# Fitting an antibody to acidic loops and a helical face

How can one binding surface satisfy both a cluster of carboxylates, which are costly to take out of water, and a helical face that mixes greasy and polar side chains? That is the problem posed by this site on a DNA-binding response regulator from Sphingobacteriales bacterium UPWRP_1.

Target sequence: MTRDEITCFIADDHVLLCQSIGQVLEIKSNHLVRFTGYATTESDLIQYLKGNKPSVLLLDISIPGKTGLTLLTEIKAAYPNLKVIMLTMHNNQQYLNYCLSQGAKGYVLKNSGVETLIAAIKKVYYGETFIDPSLTQPKLTIAEQDKKDRLKNSYNLTSQEAEVLILIAQGKTNKEISRMLFRSEHTIKTHRRNLKAKLKVRSTADLVRLVVE

Starting antibody Fv, the first lead: VH: DVQLQESGPSLVKPSQTLSLTCSVTGDSISSDSWSWIRKFPGNRLEYMGYVHYSGRTYYNPSLKSRISITRDTSKNQYYLDLNSVTTEDTATYYCANRLLDYWGQGTLVTVSA VL: DIVLTQSPATLSVTPGNSVSLSCRASQSLGGALHWYQQKSHESPRLLIKFVDLLFSGIPSRFSGSGSGTDFTLSINSVETEDFGMYFCQQSKSYPYTFGGGTKLEIK

Computed backbone of the complex, before any changes:
Amino acid sequence: MTRDEITCFIADDHVLLCQSIGQVLEIKSNHLVRFTGYATTESDLIQYLKGNKPSVLLLDISIPGKTGLTLLTEIKAAYPNLKVIMLTMHNNQQYLNYCLSQGAKGYVLKNSGVETLIAAIKKVYYGETFIDPSLTQPKLTIAEQDKKDRLKNSYNLTSQEAEVLILIAQGKTNKEISRMLFRSEHTIKTHRRNLKAKLKVRSTADLVRLVVE
Amino acid sequence: DVQLQESGPSLVKPSQTLSLTCSVTGDSISSDSWSWIRKFPGNRLEYMGYVHYSGRTYYNPSLKSRISITRDTSKNQYYLDLNSVTTEDTATYYCANRLLDYWGQGTLVTVSA
Amino acid sequence: DIVLTQSPATLSVTPGNSVSLSCRASQSLGGALHWYQQKSHESPRLLIKFVDLLFSGIPSRFSGSGSGTDFTLSINSVETEDFGMYFCQQSKSYPYTFGGGTKLEIK
Repeated sequence: MTRDEITCFIADDHVLLCQSIGQVLEIKSNHLVRFTGYATTESDLIQYLKGNKPSVLLLDISIPGKTGLTLLTEIKAAYPNLKVIMLTMHNNQQYLNYCLSQGAKGYVLKNSGVETLIAAIKKVYYGETFIDPSLTQPKLTIAEQDKKDRLKNSYNLTSQEAEVLILIAQGKTNKEISRMLFRSEHTIKTHRRNLKAKLKVRSTADLVRLVVE
Repeated sequence: DVQLQESGPSLVKPSQTLSLTCSVTGDSISSDSWSWIRKFPGNRLEYMGYVHYSGRTYYNPSLKSRISITRDTSKNQYYLDLNSVTTEDTATYYCANRLLDYWGQGTLVTVSA
Repeated sequence: DIVLTQSPATLSVTPGNSVSLSCRASQSLGGALHWYQQKSHESPRLLIKFVDLLFSGIPSRFSGSGSGTDFTLSINSVETEDFGMYFCQQSKSYPYTFGGGTKLEIK
């Protein structure tokens, strides 16, 4: 059969939730998603991954022991091509940013409903990153969002690079950008350096000039 | 915003059970896992254990048979019971979420005859 | 249990100067190291998660670095409000453990 089947495994200590999510995923996706099982412990998850290669792993932050936050880093080190979606109760921008930096391809709140989770599984399976729409994002005006999109496309920037560029053009300091984006000043300095390299300019004034024309 | 407040006795006699309550406001306790931490005189911190959002509990082995953490989702509270206390259990007790993002104010409990 | 050793035990600093606080782990943490501040008569306050992730509302003069077993909290241009105790904490292995703390005091 040449039709894509997306296999999905859940790591979460909440047995009834795992069983319920798994059944509803199969039905509501018209069996595009096949639920292959769940693990309630790190040791059961690791044992499963030694013998199986699901298309997508749904990983709970609150899994017992070292937590899903720590476990994500270890799983991505051992299985670099495994697509991981964090499935969590934690509506926290810092944890979102951390998980993305550690190689998670999705971040979905457990209370967002199965349709959101199916959308996340599909997008992640096809190589996209999915962020639950209900999570807090840096807020841009419509005009700022339009400008961000143009700069991103014109200069092949990542979304984060484009956000940093807009804030630099607004005169924000590294400290201010660090607070607004929930990143260290070191990270903001790295983005600023990368922006100068990508845009082939030598100074922050030149970056600002490019944004305002 | 989530806020935590400890309550309970400030003085407990040796061999008794230390019982504390943590009241949580600003979110449902069903949406996270919740822990107890204590700070001894001399600034040593100890992670005592947590109740997972599934209802399972995970305790520091140093306390295993003496500690019980329970919750009441209808009251949005969770509890610490520490049995058979000695003067070595004198500490400031904190409630917090499992990941230690939010902490209560702390309550000093003295164990003294 | 993973032992975290913080040094120095006490660090005296004149406001405006920069400092670095050390935390050494008895085994590799793989980035699961966090920093807390505790001022007199207050509860601990989260500063940094996962080595270098600055938490919401924390001034950007705080930063973290390190890997493996050696970690550093840096405070650029110390302010009078920064004096107090600093603790590192690991979440690599249960039970989670804390360092013994570094007292940052005015001199």

Residues are numbered sequentially along each chain, not by an antibody scheme. Antibody residues are marked heavy-chain or light-chain, and the residues they touch belong to the target. All structures and binding effects here are computed, and none is measured.

## 1. Heavy-chain p.Arg56Thr, light-chain p.Tyr96Phe

Heavy-chain Arg56 forms a salt bridge with Asp13, and light-chain Tyr96 hydrogen-bonds to the Gly65 backbone. How should this mutant rank against the current lead?

Far below it, with no reliable pose predicted. Losing the charge, the hydroxyl or both may be responsible.

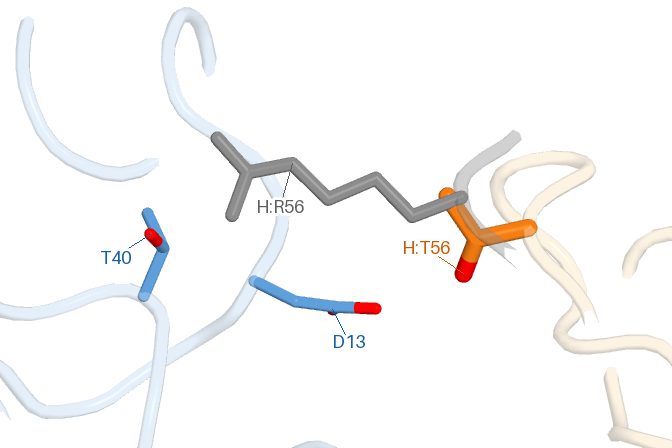
Heavy-chain p.Arg56Thr near Asp13 and Thr40, with the old side chain gray, the new one orange and target residues blue. Each close-up shows one of several predicted models, with close polar atoms joined by dashes; the text counts only contacts that most of the models share.

## 2. Heavy-chain p.Tyr50Trp, light-chain p.Phe50Leu and p.Tyr96Leu

Heavy-chain Tyr50 grazes Pro64 and Gly65. Light-chain Phe50 rests against Leu69 and Tyr98, while light-chain Tyr96 bonds to Gly65. Does this mutant bind more or less avidly?

Much less avidly, by prediction, and its placement is uncertain. Replacing these rings together may spoil the fit, but no single mutation can be blamed.

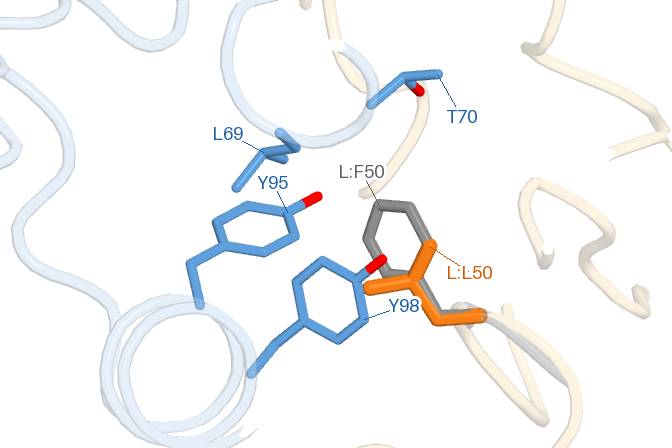
Light-chain p.Phe50Leu overlaid on the lead's pose, near Leu69, Tyr95 and Tyr98.

## 3. Heavy-chain p.His52Phe and p.Leu99Ser, light-chain p.Ala32Ser

Heavy-chain His52 touches Pro64 and hydrogen-bonds to Asp13 and the Ser62 backbone. Heavy-chain Leu99 lies against Tyr95, and light-chain Ala32 brushes Thr70. Are these mutations worth making?

Probably not. Predicted binding falls steeply, and no convincing complex emerges. Phenylalanine cannot make histidine's hydrogen bonds, and serine offers less nonpolar surface than leucine, so either could contribute.

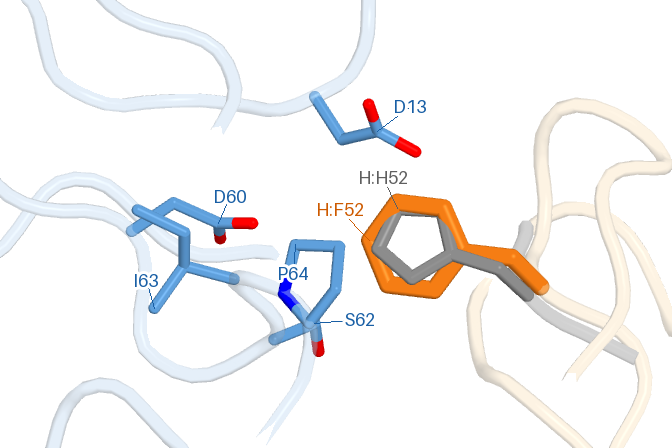
Heavy-chain p.His52Phe overlaid on the lead's pose, near Asp13, Ser62 and Pro64.

## 4. Heavy-chain p.Tyr53Phe

This CDR-H2 tyrosine hydrogen-bonds to Asp12, Asp60 and Lys110 and leans on His14 and Ser62. Is phenylalanine good or bad for binding?

Very bad, the prediction says, with no dependable pose. Only the hydroxyl is removed, which suggests that a ring covering these charged groups must replace the hydrogen bonds that water would supply.

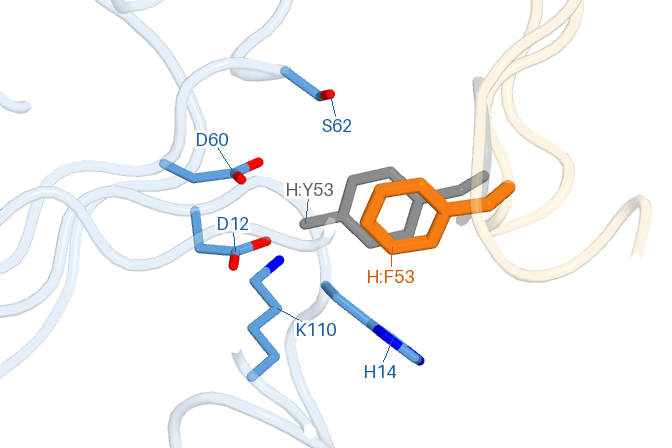
Heavy-chain p.Tyr53Phe overlaid on the lead's pose, near Asp12, Asp60 and Lys110.

## 5. Light-chain p.Ala32Leu and p.Lys92Tyr

Light-chain Ala32 hardly reaches Thr70. Light-chain Lys92 pairs with Glu74 but sits near the like-charged Lys66. Gain, loss or wash?

A large predicted gain, and this mutant becomes the current lead. Leu32 nestles against Leu69, Thr70 and Tyr98. Tyr92 hydrogen-bonds to Glu74 and meets Thr70 through both packing and a backbone hydrogen bond. Nearby, light-chain Phe50 and Leu54 pick up Gln94. Fuller packing and relief of repulsion may both help.

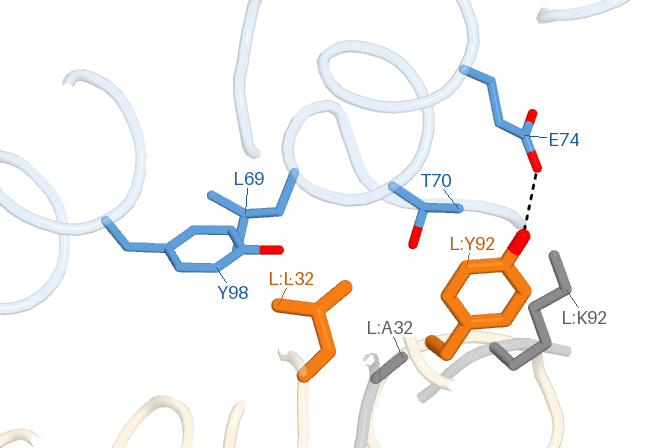
Light-chain p.Ala32Leu and p.Lys92Tyr with Leu69, Thr70, Glu74 and Tyr98.

## 6. Heavy-chain p.Tyr53Phe and p.Arg98Gly, light-chain p.Gly30His

Heavy-chain Tyr53 bonds to Asp12, Asp60 and Lys110, and heavy-chain Arg98 to the backbone of Ser62, Ile63 and Gly65. The light-chain Gly30 backbone bonds to Tyr98. Where should this mutant rank?

Far below the current lead, without a credible predicted pose. The phenylalanine mutation was damaging alone and may suffice here, though glycine also removes arginine's hydrogen-bond donors.

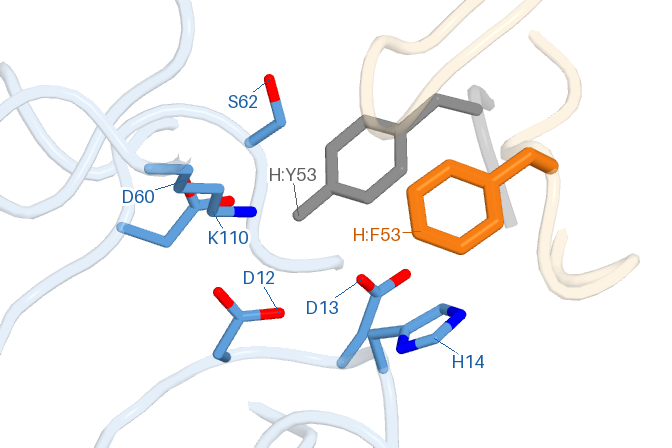
Heavy-chain p.Tyr53Phe near Asp12, Asp13, Asp60 and Lys110.

## 7. Light-chain p.Lys49Leu and p.Phe50Ile

Light-chain Lys49, a framework residue, lies against Gln94 and Tyr95. Light-chain Phe50 touches these as well as Leu69 and Tyr98. Is binding more avid or less?

Far less avid in the model, which finds no trustworthy pose. Branched aliphatic side chains may fit this aromatic surface poorly, although neither is tested alone.

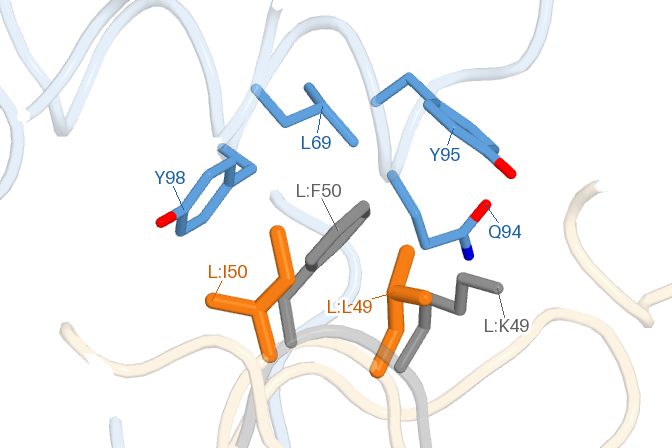
Light-chain p.Lys49Leu and p.Phe50Ile overlaid on the lead's pose, near Gln94, Tyr95 and Tyr98.

## 8. Light-chain p.Leu53Phe

This CDR-L2 leucine contacts Gln94 and Arg183. Is phenylalanine worth it?

Not for binding, as little change is expected, and the lead stays. The ring keeps Gln94 and exchanges Arg183 for Asn97 and Tyr98, apparently an even trade.

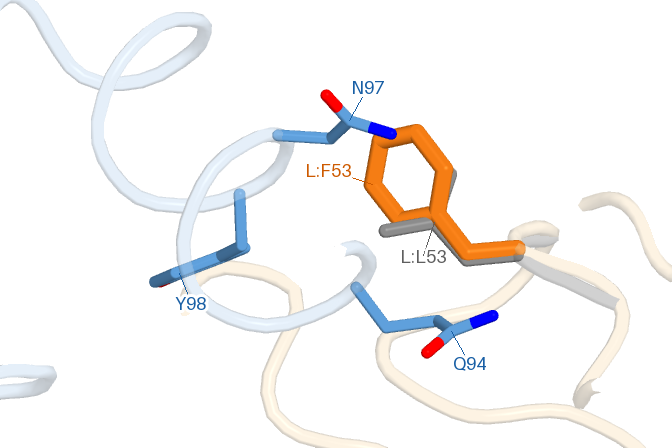
Light-chain p.Leu53Phe near Gln94, Asn97 and Tyr98, with the earlier binder overlaid on the mutant's pose.

## 9. Heavy-chain p.Tyr53His, light-chain p.Leu32Gln and p.Phe50Val

Heavy-chain Tyr53 reaches Asp12, Asp60 and Lys110, while light-chain Leu32 and Phe50 both cover Leu69 and Tyr98. Good or bad for binding?

Very bad by prediction, with the pose unresolved. Histidine may be too short to stand in for tyrosine, and the light-chain mutations reduce nonpolar cover. Their effects cannot be separated.

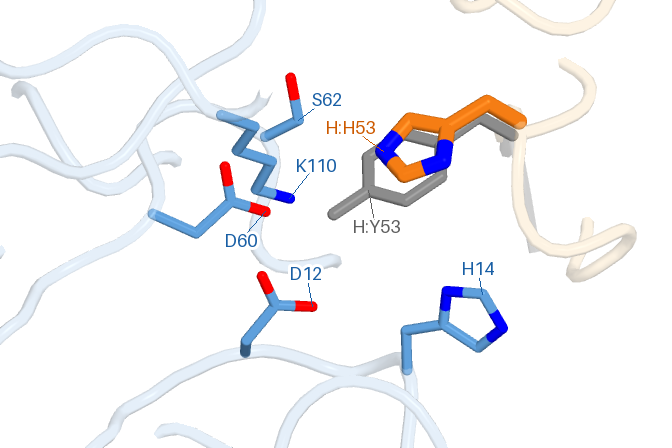
Heavy-chain p.Tyr53His overlaid on the lead's pose, near Asp12, Asp60 and Lys110.

## 10. Light-chain p.Gly31Leu

This CDR-L1 glycine only skims Tyr98. Is leucine a gain, a loss or a wash?

A predicted wash, so it is not kept. Leucine does settle against Tyr98, and heavy-chain Arg56 gains packing on Asp13. The contacts do not explain why no benefit follows.

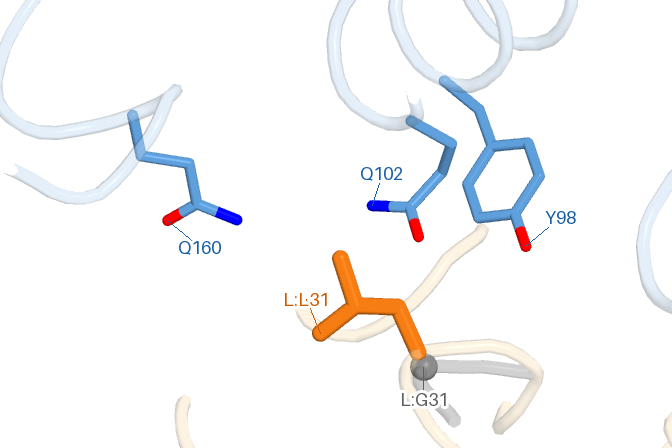
Light-chain p.Gly31Leu near Tyr98, Gln102 and Gln160.

## 11. Light-chain p.Leu32Lys

Light-chain Leu32 sits among Leu69, Thr70 and Tyr98. How should the lysine mutant rank?

Far below the current lead in prediction, with no settled pose. Lysine probably brings an unpaired charge into a largely nonpolar niche.

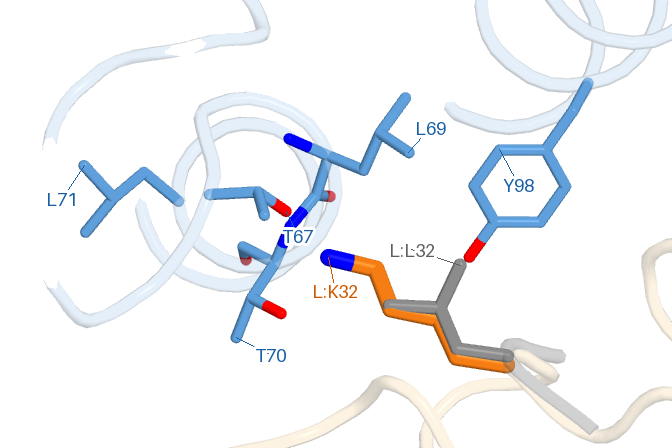
Light-chain p.Leu32Lys overlaid on the lead's pose, near Leu69, Thr70 and Tyr98.

## 12. Light-chain p.Leu32Tyr and p.Ser91Tyr

Light-chain Leu32 occupies that same niche, and light-chain Ser91 lightly touches Thr67 and Thr70. Do tyrosines make binding more or less avid?

Much less avid, according to a prediction that cannot place the antibody reliably. One or both rings may crowd the surface around Thr70.

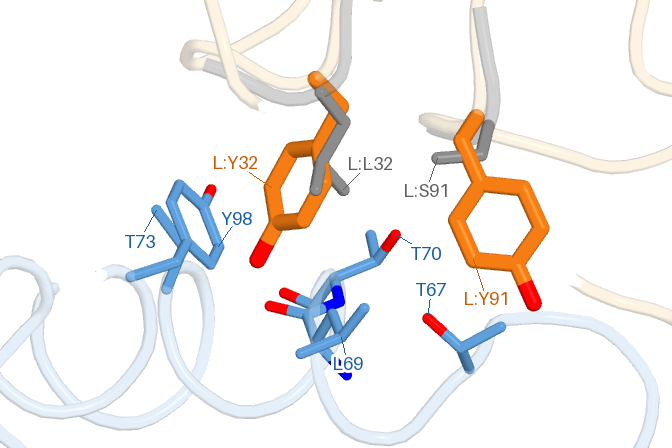
Light-chain p.Leu32Tyr and p.Ser91Tyr overlaid on the lead's pose, near Thr67, Leu69, Thr70 and Tyr98.

## 13. Heavy-chain p.Tyr53Arg

Heavy-chain Tyr53 still hydrogen-bonds to Asp12, Asp60 and Lys110. Is arginine worth trying?

Probably, yes. A gain is predicted, and this becomes the current lead. Arg53 forms salt bridges with Asp12, Asp13 and Asp60. Matching the acidic cluster seems to outweigh the nearby positive charge of Lys110, along with the loss of heavy-chain Arg56's bridge to Asp13 and heavy-chain Arg98's bond to Ser62.

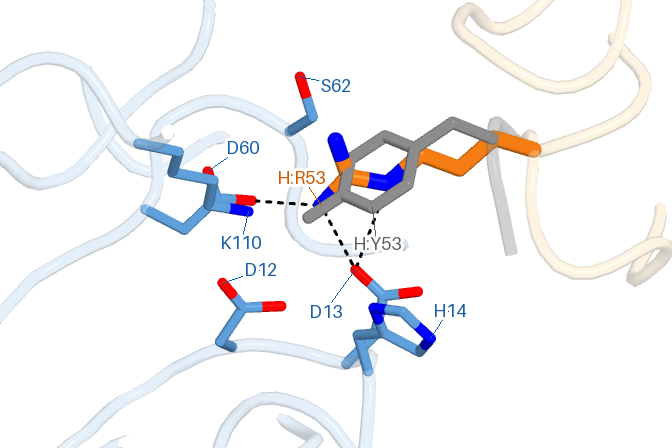
Heavy-chain p.Tyr53Arg with Asp12, Asp13, Asp60 and Lys110.

## 14. Heavy-chain p.Arg53Gly, light-chain p.Leu32Ser and p.Tyr92Lys

Heavy-chain Arg53 bridges the aspartates, light-chain Leu32 covers Leu69, Thr70 and Tyr98, and light-chain Tyr92 engages Thr70 and Glu74. Good or bad for binding?

Very bad in the model, and the pose shifts. Gly53 makes no lasting contact, Ser32 hydrogen-bonds to Thr70, and Lys92 pairs with Glu74. These polar contacts apparently cannot repay the lost bridges and packing.

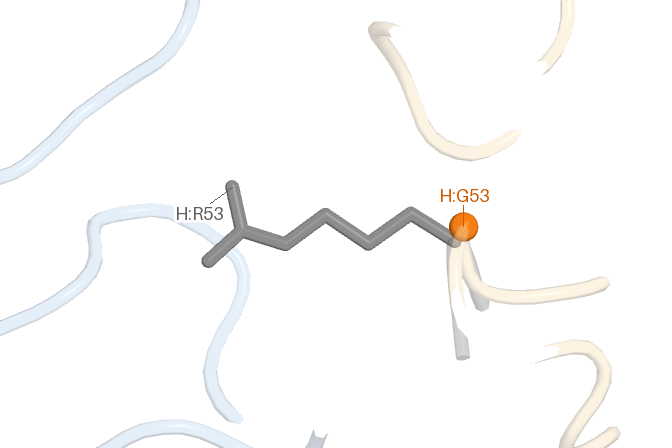
Heavy-chain p.Arg53Gly, with the earlier binder overlaid on the mutant's pose and no target residue near enough to draw.

## 15. Light-chain p.Gly30Lys, p.Asp52Glu and p.Leu53Phe

In the light chain, Gly30 bonds to Tyr98 through its backbone, Asp52 has no stable contact, and Leu53 touches Gln94. Gain, loss or wash?

A predicted gain, and all three mutations enter the current lead. Lys30 keeps the backbone bond and adds packing on Thr73, Phe53 spans Gln94, Asn97 and Tyr98, and Glu52 stays unengaged. Heavy-chain His52 also reaches Ile63. Since Phe53 alone was neutral in an earlier lead, Lys30 or the combination may matter, but this mutant cannot settle which.

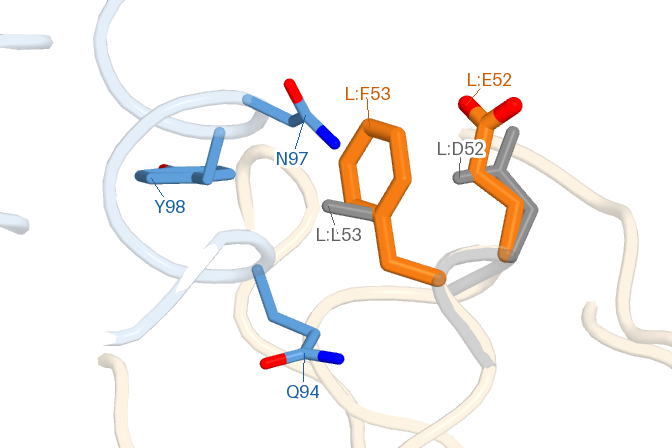
Light-chain p.Leu53Phe and p.Asp52Glu with Gln94, Asn97 and Tyr98, the earlier binder overlaid on the mutant's pose.

## 16. Heavy-chain p.Arg53Gly, light-chain p.Tyr92Lys

Heavy-chain Arg53 bridges the aspartates and touches Ser62. Light-chain Tyr92 now has just its packing and backbone bond with Thr70. How should this mutant rank?

Below the current lead, by prediction. Gly53 loses contact and Lys92 keeps only the backbone bond, although heavy-chain His52 and Ser54 gain hydrogen bonds to Asp13. The drop is milder than in mutant 14, which hints at the value of light-chain Leu32, though the backgrounds differ.

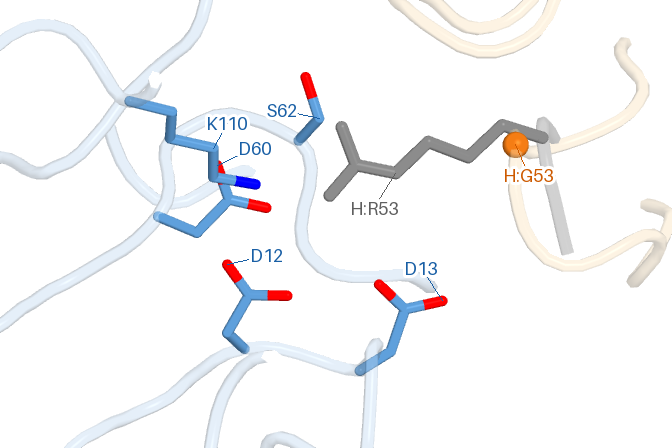
Heavy-chain p.Arg53Gly near Asp12, Asp13 and Asp60.

## What does this target want?

Mutant 15 is the best overall, predicted to bind far better than the start through a confidently modelled interface. It carries heavy-chain p.Tyr53Arg and light-chain p.Gly30Lys, p.Ala32Leu, p.Asp52Glu, p.Leu53Phe and p.Lys92Tyr.

Final sequence: VH: DVQLQESGPSLVKPSQTLSLTCSVTGDSISSDSWSWIRKFPGNRLEYMGYVHRSGRTYYNPSLKSRISITRDTSKNQYYLDLNSVTTEDTATYYCANRLLDYWGQGTLVTVSA VL: DIVLTQSPATLSVTPGNSVSLSCRASQSLKGLLHWYQQKSHESPRLLIKFVEFLFSGIPSRFSGSGSGTDFTLSINSVETEDFGMYFCQQSYSYPYTFGGGTKLEIK

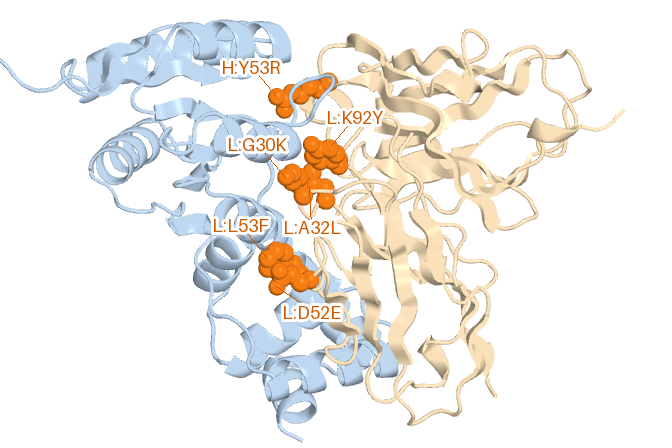
The final complex, with the target pale blue, the antibody pale orange and side chains that differ from the start as orange spheres.

At the acidic loops, the predictions favor a long hydrogen-bond donor at heavy-chain position 53, with arginine ahead of tyrosine. Heavy-chain Tyr50, His52, Tyr58 and Arg98 supply polar partners for the backbone from Ser62 to Gly65.

On the helices, they favor leucine at light-chain position 32, beside Leu69 and Tyr98, and aromatic rings at light-chain positions 50 and 92, though the evidence for those rings comes from combined mutations. Heavy-chain Leu99 and Asp101 and light-chain Lys49 hold Tyr95, while light-chain Lys30 and Phe53 extend the contact.

The clearest things to avoid are phenylalanine at heavy-chain position 53 and lysine at light-chain position 32. Crowding near Thr70 is also suspect, and extra packing on Tyr98 alone brings no predicted benefit.